The target was a peptidoglycan-binding protein from Desulfovibrio, possibly a single domain of it, and the binder was a 121-residue nanobody.

Target sequence: MDSRSNQSSSAGQSNNLTRNKGAAQQIKEAQRLLTELGYDPGPVDGGYGRRTADAVKTFQRDIGSVQNGEINEELLILMRKASIAYRSLLGSQPKRQ

Starting nanobody: QVQLQESGGGLVQPGGSLRLSCAASGRTGSRQAWSWFRQAPGKEREFVATADWDGSKTFYADSVQGRFTVSRDNAKNTVYLQMNSLKPEDTAVYYCAIFSDRGGGGPEIYWGQGTQVTVSS

Computed backbone of the complex, before any changes:
Amino acid sequence: MDSRSNQSSSAGQSNNLTRNKGAAQQIKEAQRLLTELGYDPGPVDGGYGRRTADAVKTFQRDIGSVQNGEINEELLILMRKASIAYRSLLGSQPKRQ
Amino acid sequence: QVQLQESGGGLVQPGGSLRLSCAASGRTGSRQAWSWFRQAPGKEREFVATADWDGSKTFYADSVQGRFTVSRDNAKNTVYLQMNSLKPEDTAVYYCAIFSDRGGGGPEIYWGQGTQVTVSS
């Protein structure tokens, strides 16, 4: 059936925060995007530690958002689009000019 | 220091068109991506469009795809946003931004002061 239960999620249904864009999933995406943007959030592991908080706040400052360290869907959308602009600058081989 | 100046905003009726301009002055570096963002009251800034450093690729937010066109004039250090088929949802302050590679610690991002676009009947 649709639930393959790789995580053995019988007791962990409430930990799948997909309906609320689960905190760990959002943190992991933020960490990946911040890394792509050249910030240092630490490992892409879904853990919200000091390196991740500092990187989120630095991104927020740079993009003109409220610098509160909070990861939500609006911030993730902004990060995704900033990553597009930044990767466009770098291209696949940014060693020119 | 890079300074960006937007122009071309104003009041327009739904279905109308506006063309925004963003001119850069000062030291812009050699590799830049030029982007448009917008911010409606009470919302976070959102991406609208970008043109890469050589103008060969453009990218658009889904909400503006097919209606907005970004272009560059590198000789004039200017980027444009042609906005057609405007809707009330497009009402926002539009900001020009230049993304530059600073080699670490995130991109160097230069912002303009913004230009108001109001779409209302």

The site was largely helical. On the target, it included the stretch from K81 to L90, the nearby D62 and I63, and a loop carrying G38 and Y39. The starting nanobody met it with its CDR loops and framework residues such as F37, F47 and W111. Numbering is sequential along each chain and follows no antibody scheme.

All structures and changes in binding were computed by a model assessing predicted interfaces, and none was measured. A script chose the mutations, and each candidate was built on and compared with the incumbent, the best design up to that point.

## Candidate 1: S30R/G104A

S30R replaced a CDR1 serine with no steady target contact, and G104A a CDR3 glycine that grazed target G38. The candidate ranked lower, so the starting design stayed. No reliable pose emerged. The loop may have needed glycine's flexibility at 104, but the arginine could also have been responsible.

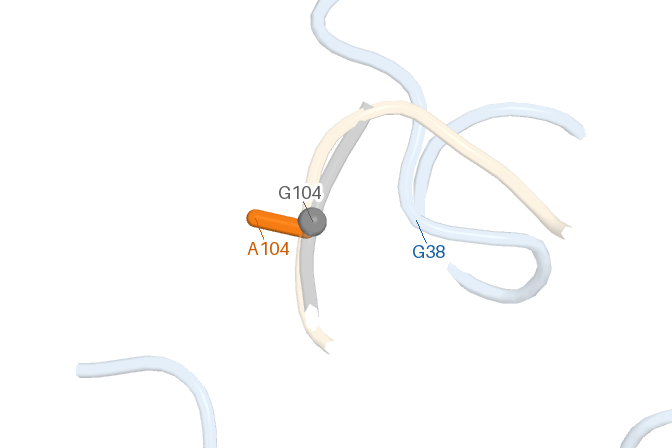
G104A near target G38, with the old residue in gray, the new one in orange and the target in blue. In every panel, a dashed line is a polar contact in that particular model; the discussion ignores those that don't recur across predictions.

## Candidate 2: F99W/S100R

F99W and S100R changed neighbors in CDR3. F99 had rested on target I63, A82 and A85, while S100 had only brushed target Y86 and L89. Computed binding went up, and this became the incumbent.

Both new residues kept their predecessors' contacts, and binder R31 lost a hydrogen bond to the backbone of target L89. The larger tryptophan ring may have covered the hydrophobic patch more fully, though neither mutation was tested alone.

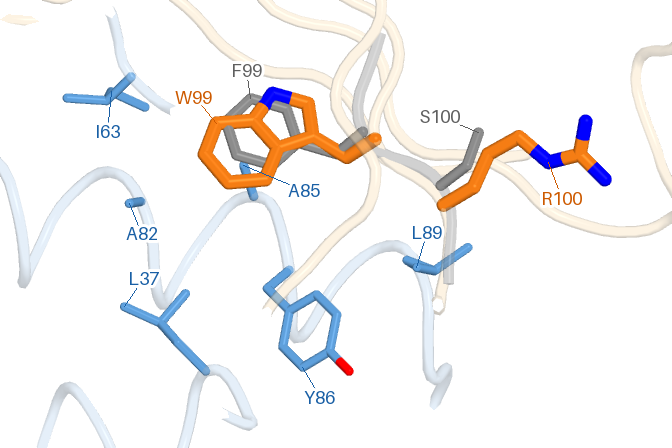
F99W/S100R with target I63, A82, A85, Y86 and L89.

## Candidate 3: R31L/I109T

R31L removed a CDR1 arginine that lightly touched target L89 and G91. I109T put a small polar residue where a CDR3 isoleucine had lain against target D62. The pair ranked far lower and was dropped. With no dependable pose, the cause was unclear, although lost bulk at 109 was one possibility.

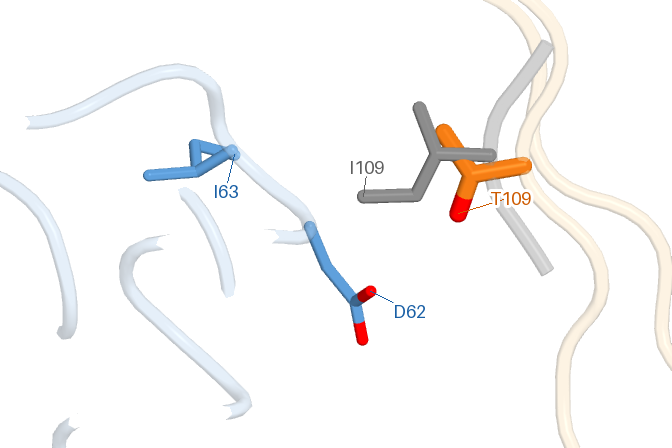
I109T overlaid on the earlier design's pose, beside target D62 and I63.

## Candidate 4: T50R/G106Q

In CDR2, T50R replaced a threonine in contact with target A85. In CDR3, G106Q replaced a glycine whose backbone hydrogen-bonded to that of target G38. Computed binding fell sharply, leaving the incumbent in place.

The model could not place this binder with confidence. A long, charged arginine may have crowded the target helix, or a side chain at 106 may have disturbed the close approach of the backbones.

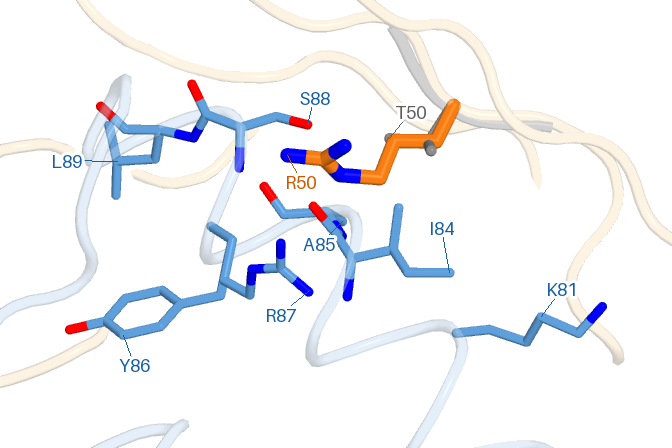
T50R overlaid on the earlier design's pose, with target K81, I84, A85 and S88.

## Candidate 5: T50H/R102K

T50H changed the same threonine over target A85, and R102K changed a CDR3 arginine that sat near the like charge of target R61. This candidate ranked higher and took over as incumbent.

H50 kept the contact with target A85, which binder F59 now also reached, while binder I109 came off target D62. K102 had no steady contact. Relief of charge repulsion and a good fit of the compact histidine ring were both plausible reasons, and they could not be separated.

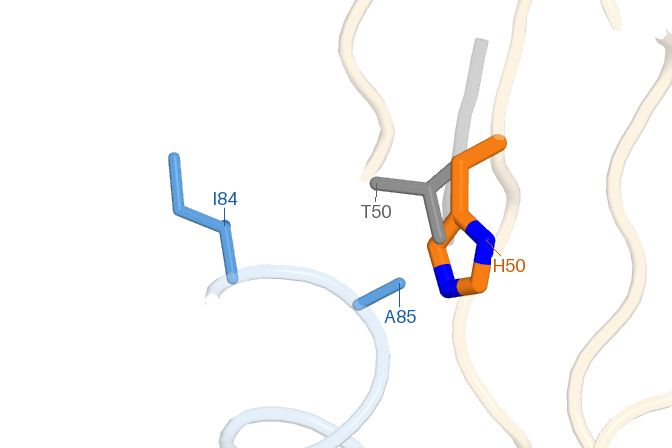
T50H with target I84 and A85.

## Candidate 6: R31I/D101E

R31I replaced the CDR1 arginine, which by now leaned on target L89. D101E lengthened a CDR3 aspartate that hydrogen-bonded to target Y86 and touched target L90. Computed binding went down steeply, and the pair was set aside.

No trustworthy pose was found. Disturbing both contacts at this end of the helix may have been too much for this particular incumbent, which did not establish that either residue was unsuitable in itself.

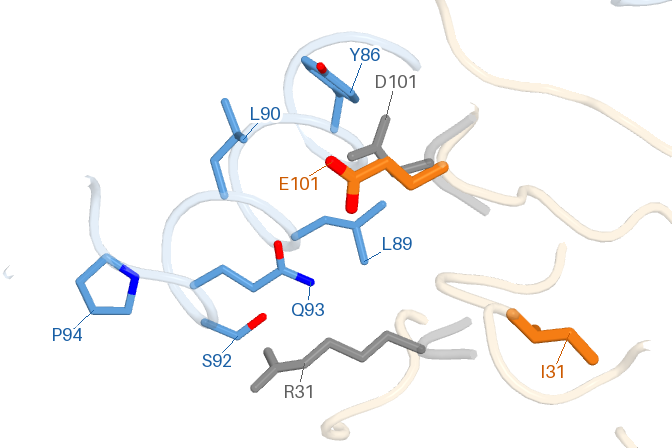
D101E/R31I with target Y86, L89 and L90.

## Candidate 7: R100T/G106R

R100T shortened a CDR3 arginine at the fringe of target Y86 and L89, and G106R replaced the glycine bonded to target G38. The result ranked far below the incumbent, which was kept.

T100 only skimmed target L89. R106 lay against target G38 and Y39 and formed a salt bridge with target D62, while binder H50 gained contact and a hydrogen bond with target S88. The backbone bond from 106 was gone, however, and the new contacts may have been a poor trade for it.

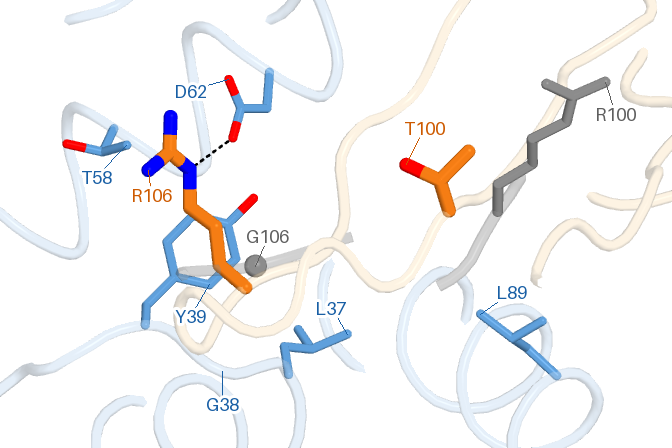
G106R/R100T with target G38, Y39, D62 and L89.

## Candidate 8: R31K/D101L

R31K kept the positive charge beside target L89, while D101L made the aspartate at target Y86 and L90 hydrophobic. Computed binding dropped a long way, and neither mutation was retained. The pose was unresolved. Leucine's side chain cannot hydrogen-bond, so the loss of a polar group near the target tyrosine may have contributed.

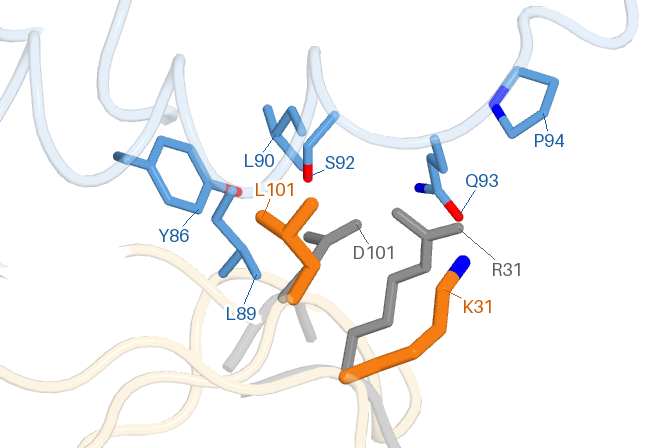
D101L/R31K overlaid on the earlier design's pose, with target Y86, L89 and L90.

## Candidate 9: R100L/D101I

R100L/D101I removed adjacent charges in CDR3, at the arginine grazing target Y86 and L89 and the aspartate bonded to that tyrosine. This one ranked much lower and was discarded. It too lacked a reliable pose. Together with the previous candidate, it suggested that position 101 preferred an acidic side chain, despite the target leucines nearby.

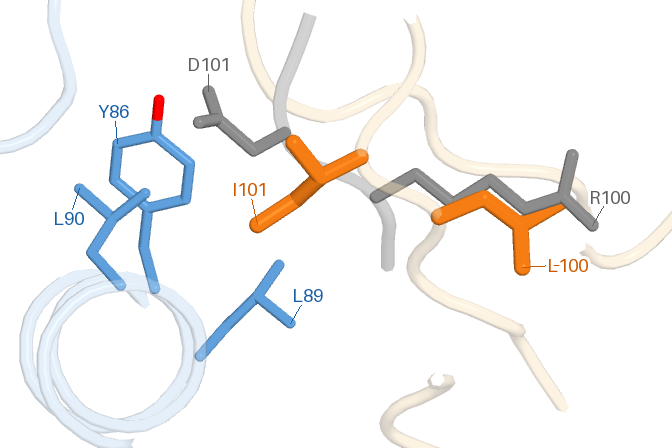
D101I/R100L overlaid on the earlier design's pose, with target Y86, L89 and L90.

## Candidate 10: D52S/P107I

D52S shortened a CDR2 aspartate resting on target S88. P107I replaced a CDR3 proline nestled against target L37, Y39 and Y86. A large fall in computed binding left the incumbent unchanged.

S52 still touched target S88. I107 kept target L37 and Y86 and added a backbone hydrogen bond to L37, but lost Y39. Elsewhere, binder H50 bonded to target S88, I109 returned to target D62, and F59 left target A85. Proline's rigid ring may have shaped the loop in a way isoleucine could not.

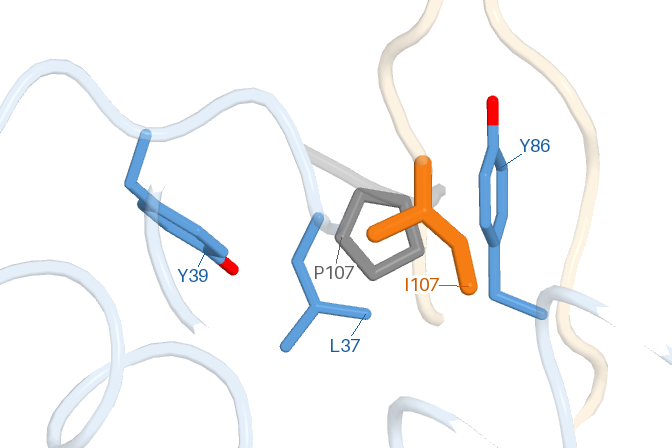
P107I with target L37, Y39 and Y86.

## Candidate 11: G29M/R31I/D52N/D101E

G29M changed a CDR1 glycine with no steady contact, and R31I the arginine on target L89. D52N neutralized the aspartate on target S88, and D101E extended the one at target Y86 and L90. Computed binding rose, making this the incumbent.

Neither M29 nor I31 held a steady contact, but binder Q32 now met target L89. N52 stayed on target S88, where binder K57 gained a contact and H50 a hydrogen bond. E101 lay against target Y86 and L90 without the earlier hydrogen bond.

R31I/D101E had ranked far lower in candidate 6 on the same background, so adding G29M, D52N or both reversed the outcome. A rearranged CDR1 or a better fit around target S88 could have been the reason.

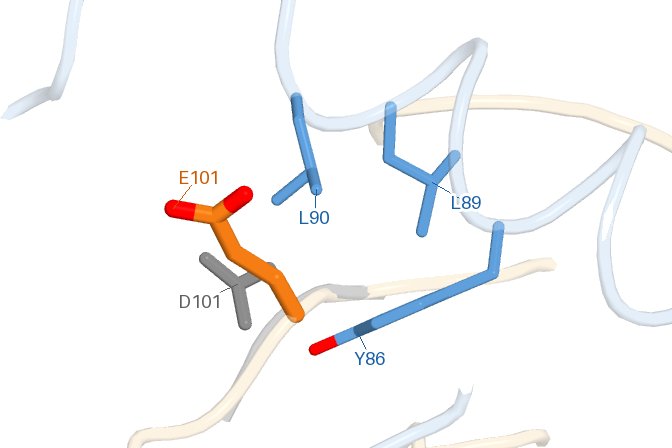
D101E with target Y86, L89 and L90.

## Candidate 12: Q32L/N52R

Q32L replaced the CDR1 glutamine that touched target L89 and hydrogen-bonded to its backbone. N52R put a long, charged residue in place of the asparagine on target S88. The candidate ranked far lower and went no further. No pose was dependable, but leucine could not have made the glutamine's side-chain bonds, and arginine may have been too large.

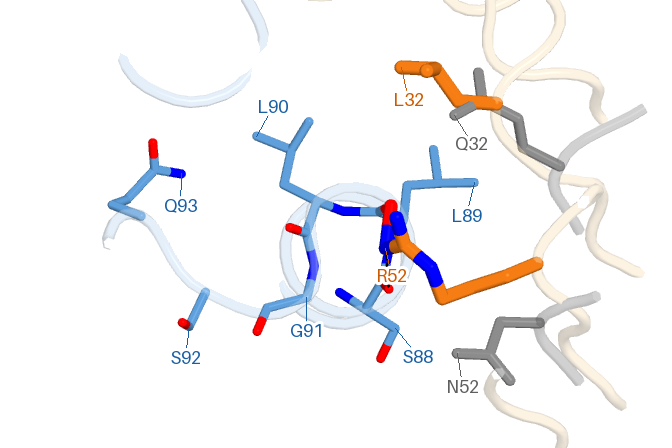
N52R/Q32L with target S88, L89 and L90.

## Candidate 13: H50L/N52S

H50L and N52S both altered CDR2. H50 had covered target A85 and hydrogen-bonded to target S88, which N52 also touched. Computed binding went down heavily, and the incumbent stood. The model settled on no pose. Losing the histidine's hydrogen bond was a plausible cause, though serine at 52 had also appeared in a much lower-ranked candidate.

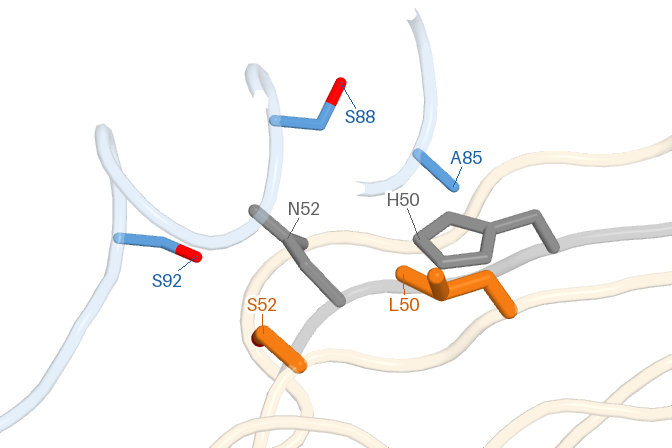
H50L/N52S with target A85 and S88.

## Candidate 14: G106A/P107L

G106A/P107L changed the CDR3 glycine bonded to target G38 and the proline against target Y39 and Y86. It ranked well below the incumbent, by a wide margin, and was not kept. There was no reliable pose to inspect. Glycine and proline have unusual backbone preferences, so replacing both may have undone the loop's shape.

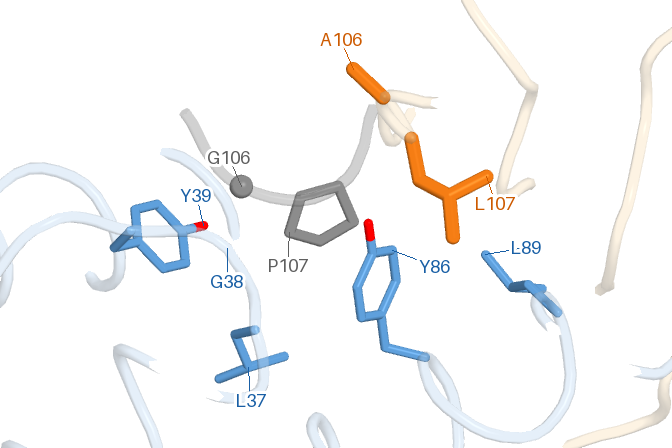
P107L/G106A overlaid on the earlier design's pose, with target G38, Y39 and Y86.

## Candidate 15: M29Y/G106Y

M29Y and G106Y placed tyrosines at a CDR1 position with no steady contact and at the glycine paired with target G38. Computed binding plunged, so the incumbent remained. The pose was uncertain. Every replacement of G106, small or large, had accompanied a steep loss, which pointed to a need for glycine, although each came with another mutation.

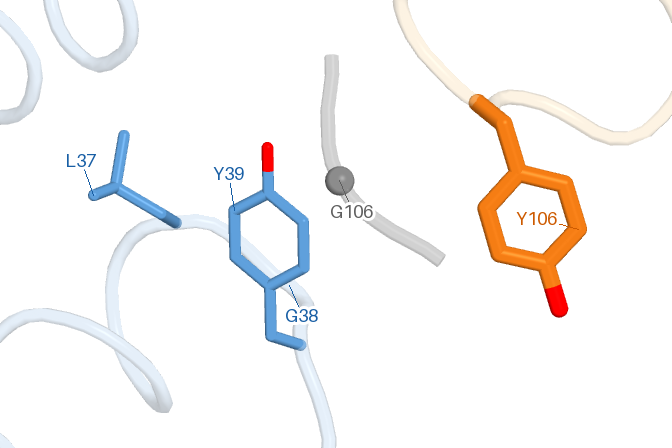
G106Y overlaid on the earlier design's pose, with target L37, G38 and Y39.

## Candidate 16: D54G/F59Y/R100K/P107D

In CDR2, D54G changed a residue with no steady contact, and F59Y added a hydroxyl to the ring on target I84 and A85. In CDR3, R100K changed the arginine grazing target L89, and P107D the proline on target Y39 and Y86. The combination ranked far lower and was dropped.

Without a credible pose, no single cause could be assigned. A charge in place of proline against the target's aromatic rings was one suspect, consistent with the earlier losses at 107.

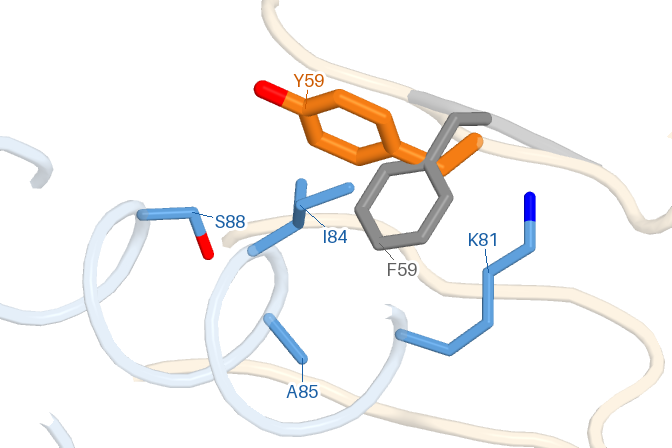
F59Y overlaid on the earlier design's pose, with target K81, I84, A85 and S88.

## Candidate 17: A33L/I109V

A33L enlarged a CDR1 alanine just touching target L89, and I109V trimmed the CDR3 isoleucine that brushed target D62 and I63. Computed binding fell greatly, and the incumbent held. No convincing pose emerged, and such faint contacts did not explain the size of the loss.

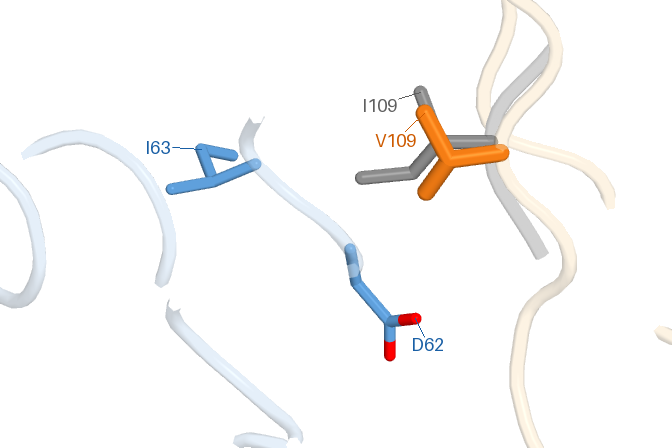
I109V overlaid on the earlier design's pose, beside target D62 and I63.

## The resulting design

Candidate 11 was the best overall, carrying G29M/R31I/T50H/D52N/F99W/S100R/D101E/R102K. It ranked far higher than the starting nanobody, and its predicted interface was moderately confident.

Final sequence: QVQLQESGGGLVQPGGSLRLSCAASGRTMSIQAWSWFRQAPGKEREFVAHANWDGSKTFYADSVQGRFTVSRDNAKNTVYLQMNSLKPEDTAVYYCAIWREKGGGGPEIYWGQGTQVTVSS

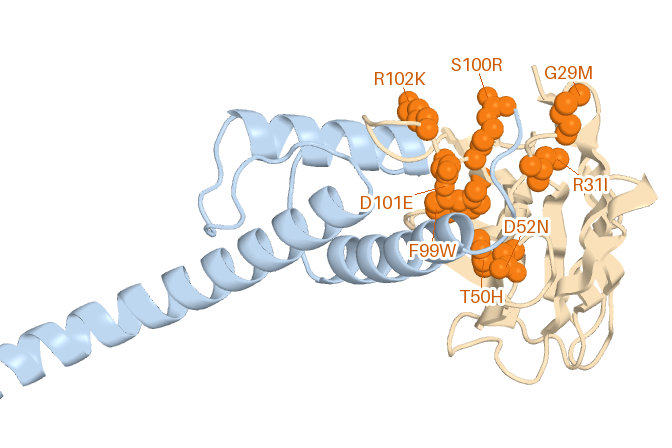
The whole final complex, with the target in pale blue, the binder in pale orange and the side chains that differ from the start as orange spheres.

## What the predictions favored

The predictions favored aromatic cover along the target helix, with binder W99 over target A82, A85, Y86 and L89, F59 on target I84 and A85, and F47 on target K81. Binder F37 and W111 covered target I63, while W111 and E44 hydrogen-bonded to the backbones of target D62 and V66, respectively. These framework residues were never varied.

Toward the helix's end, the favored side chains were polar: binder H50 and N52 at target S88 with K57 alongside, Q32 bonded to the backbone of target L89, and an acidic residue at 101 beside target Y86 and L90. At the target loop, the predictions favored keeping binder G105 and G106 for backbone bonds to target G38, and P107 against target Y39 and Y86.

The changes to avoid, by these predictions, were replacing binder G106 or P107, making 101 hydrophobic, putting arginine or leucine at 50, putting serine or arginine at 52, and shrinking I109. Because mutations always came in groups, these preferences were inferences, and a pair that ranked lower by itself could still belong to a higher-ranked combination.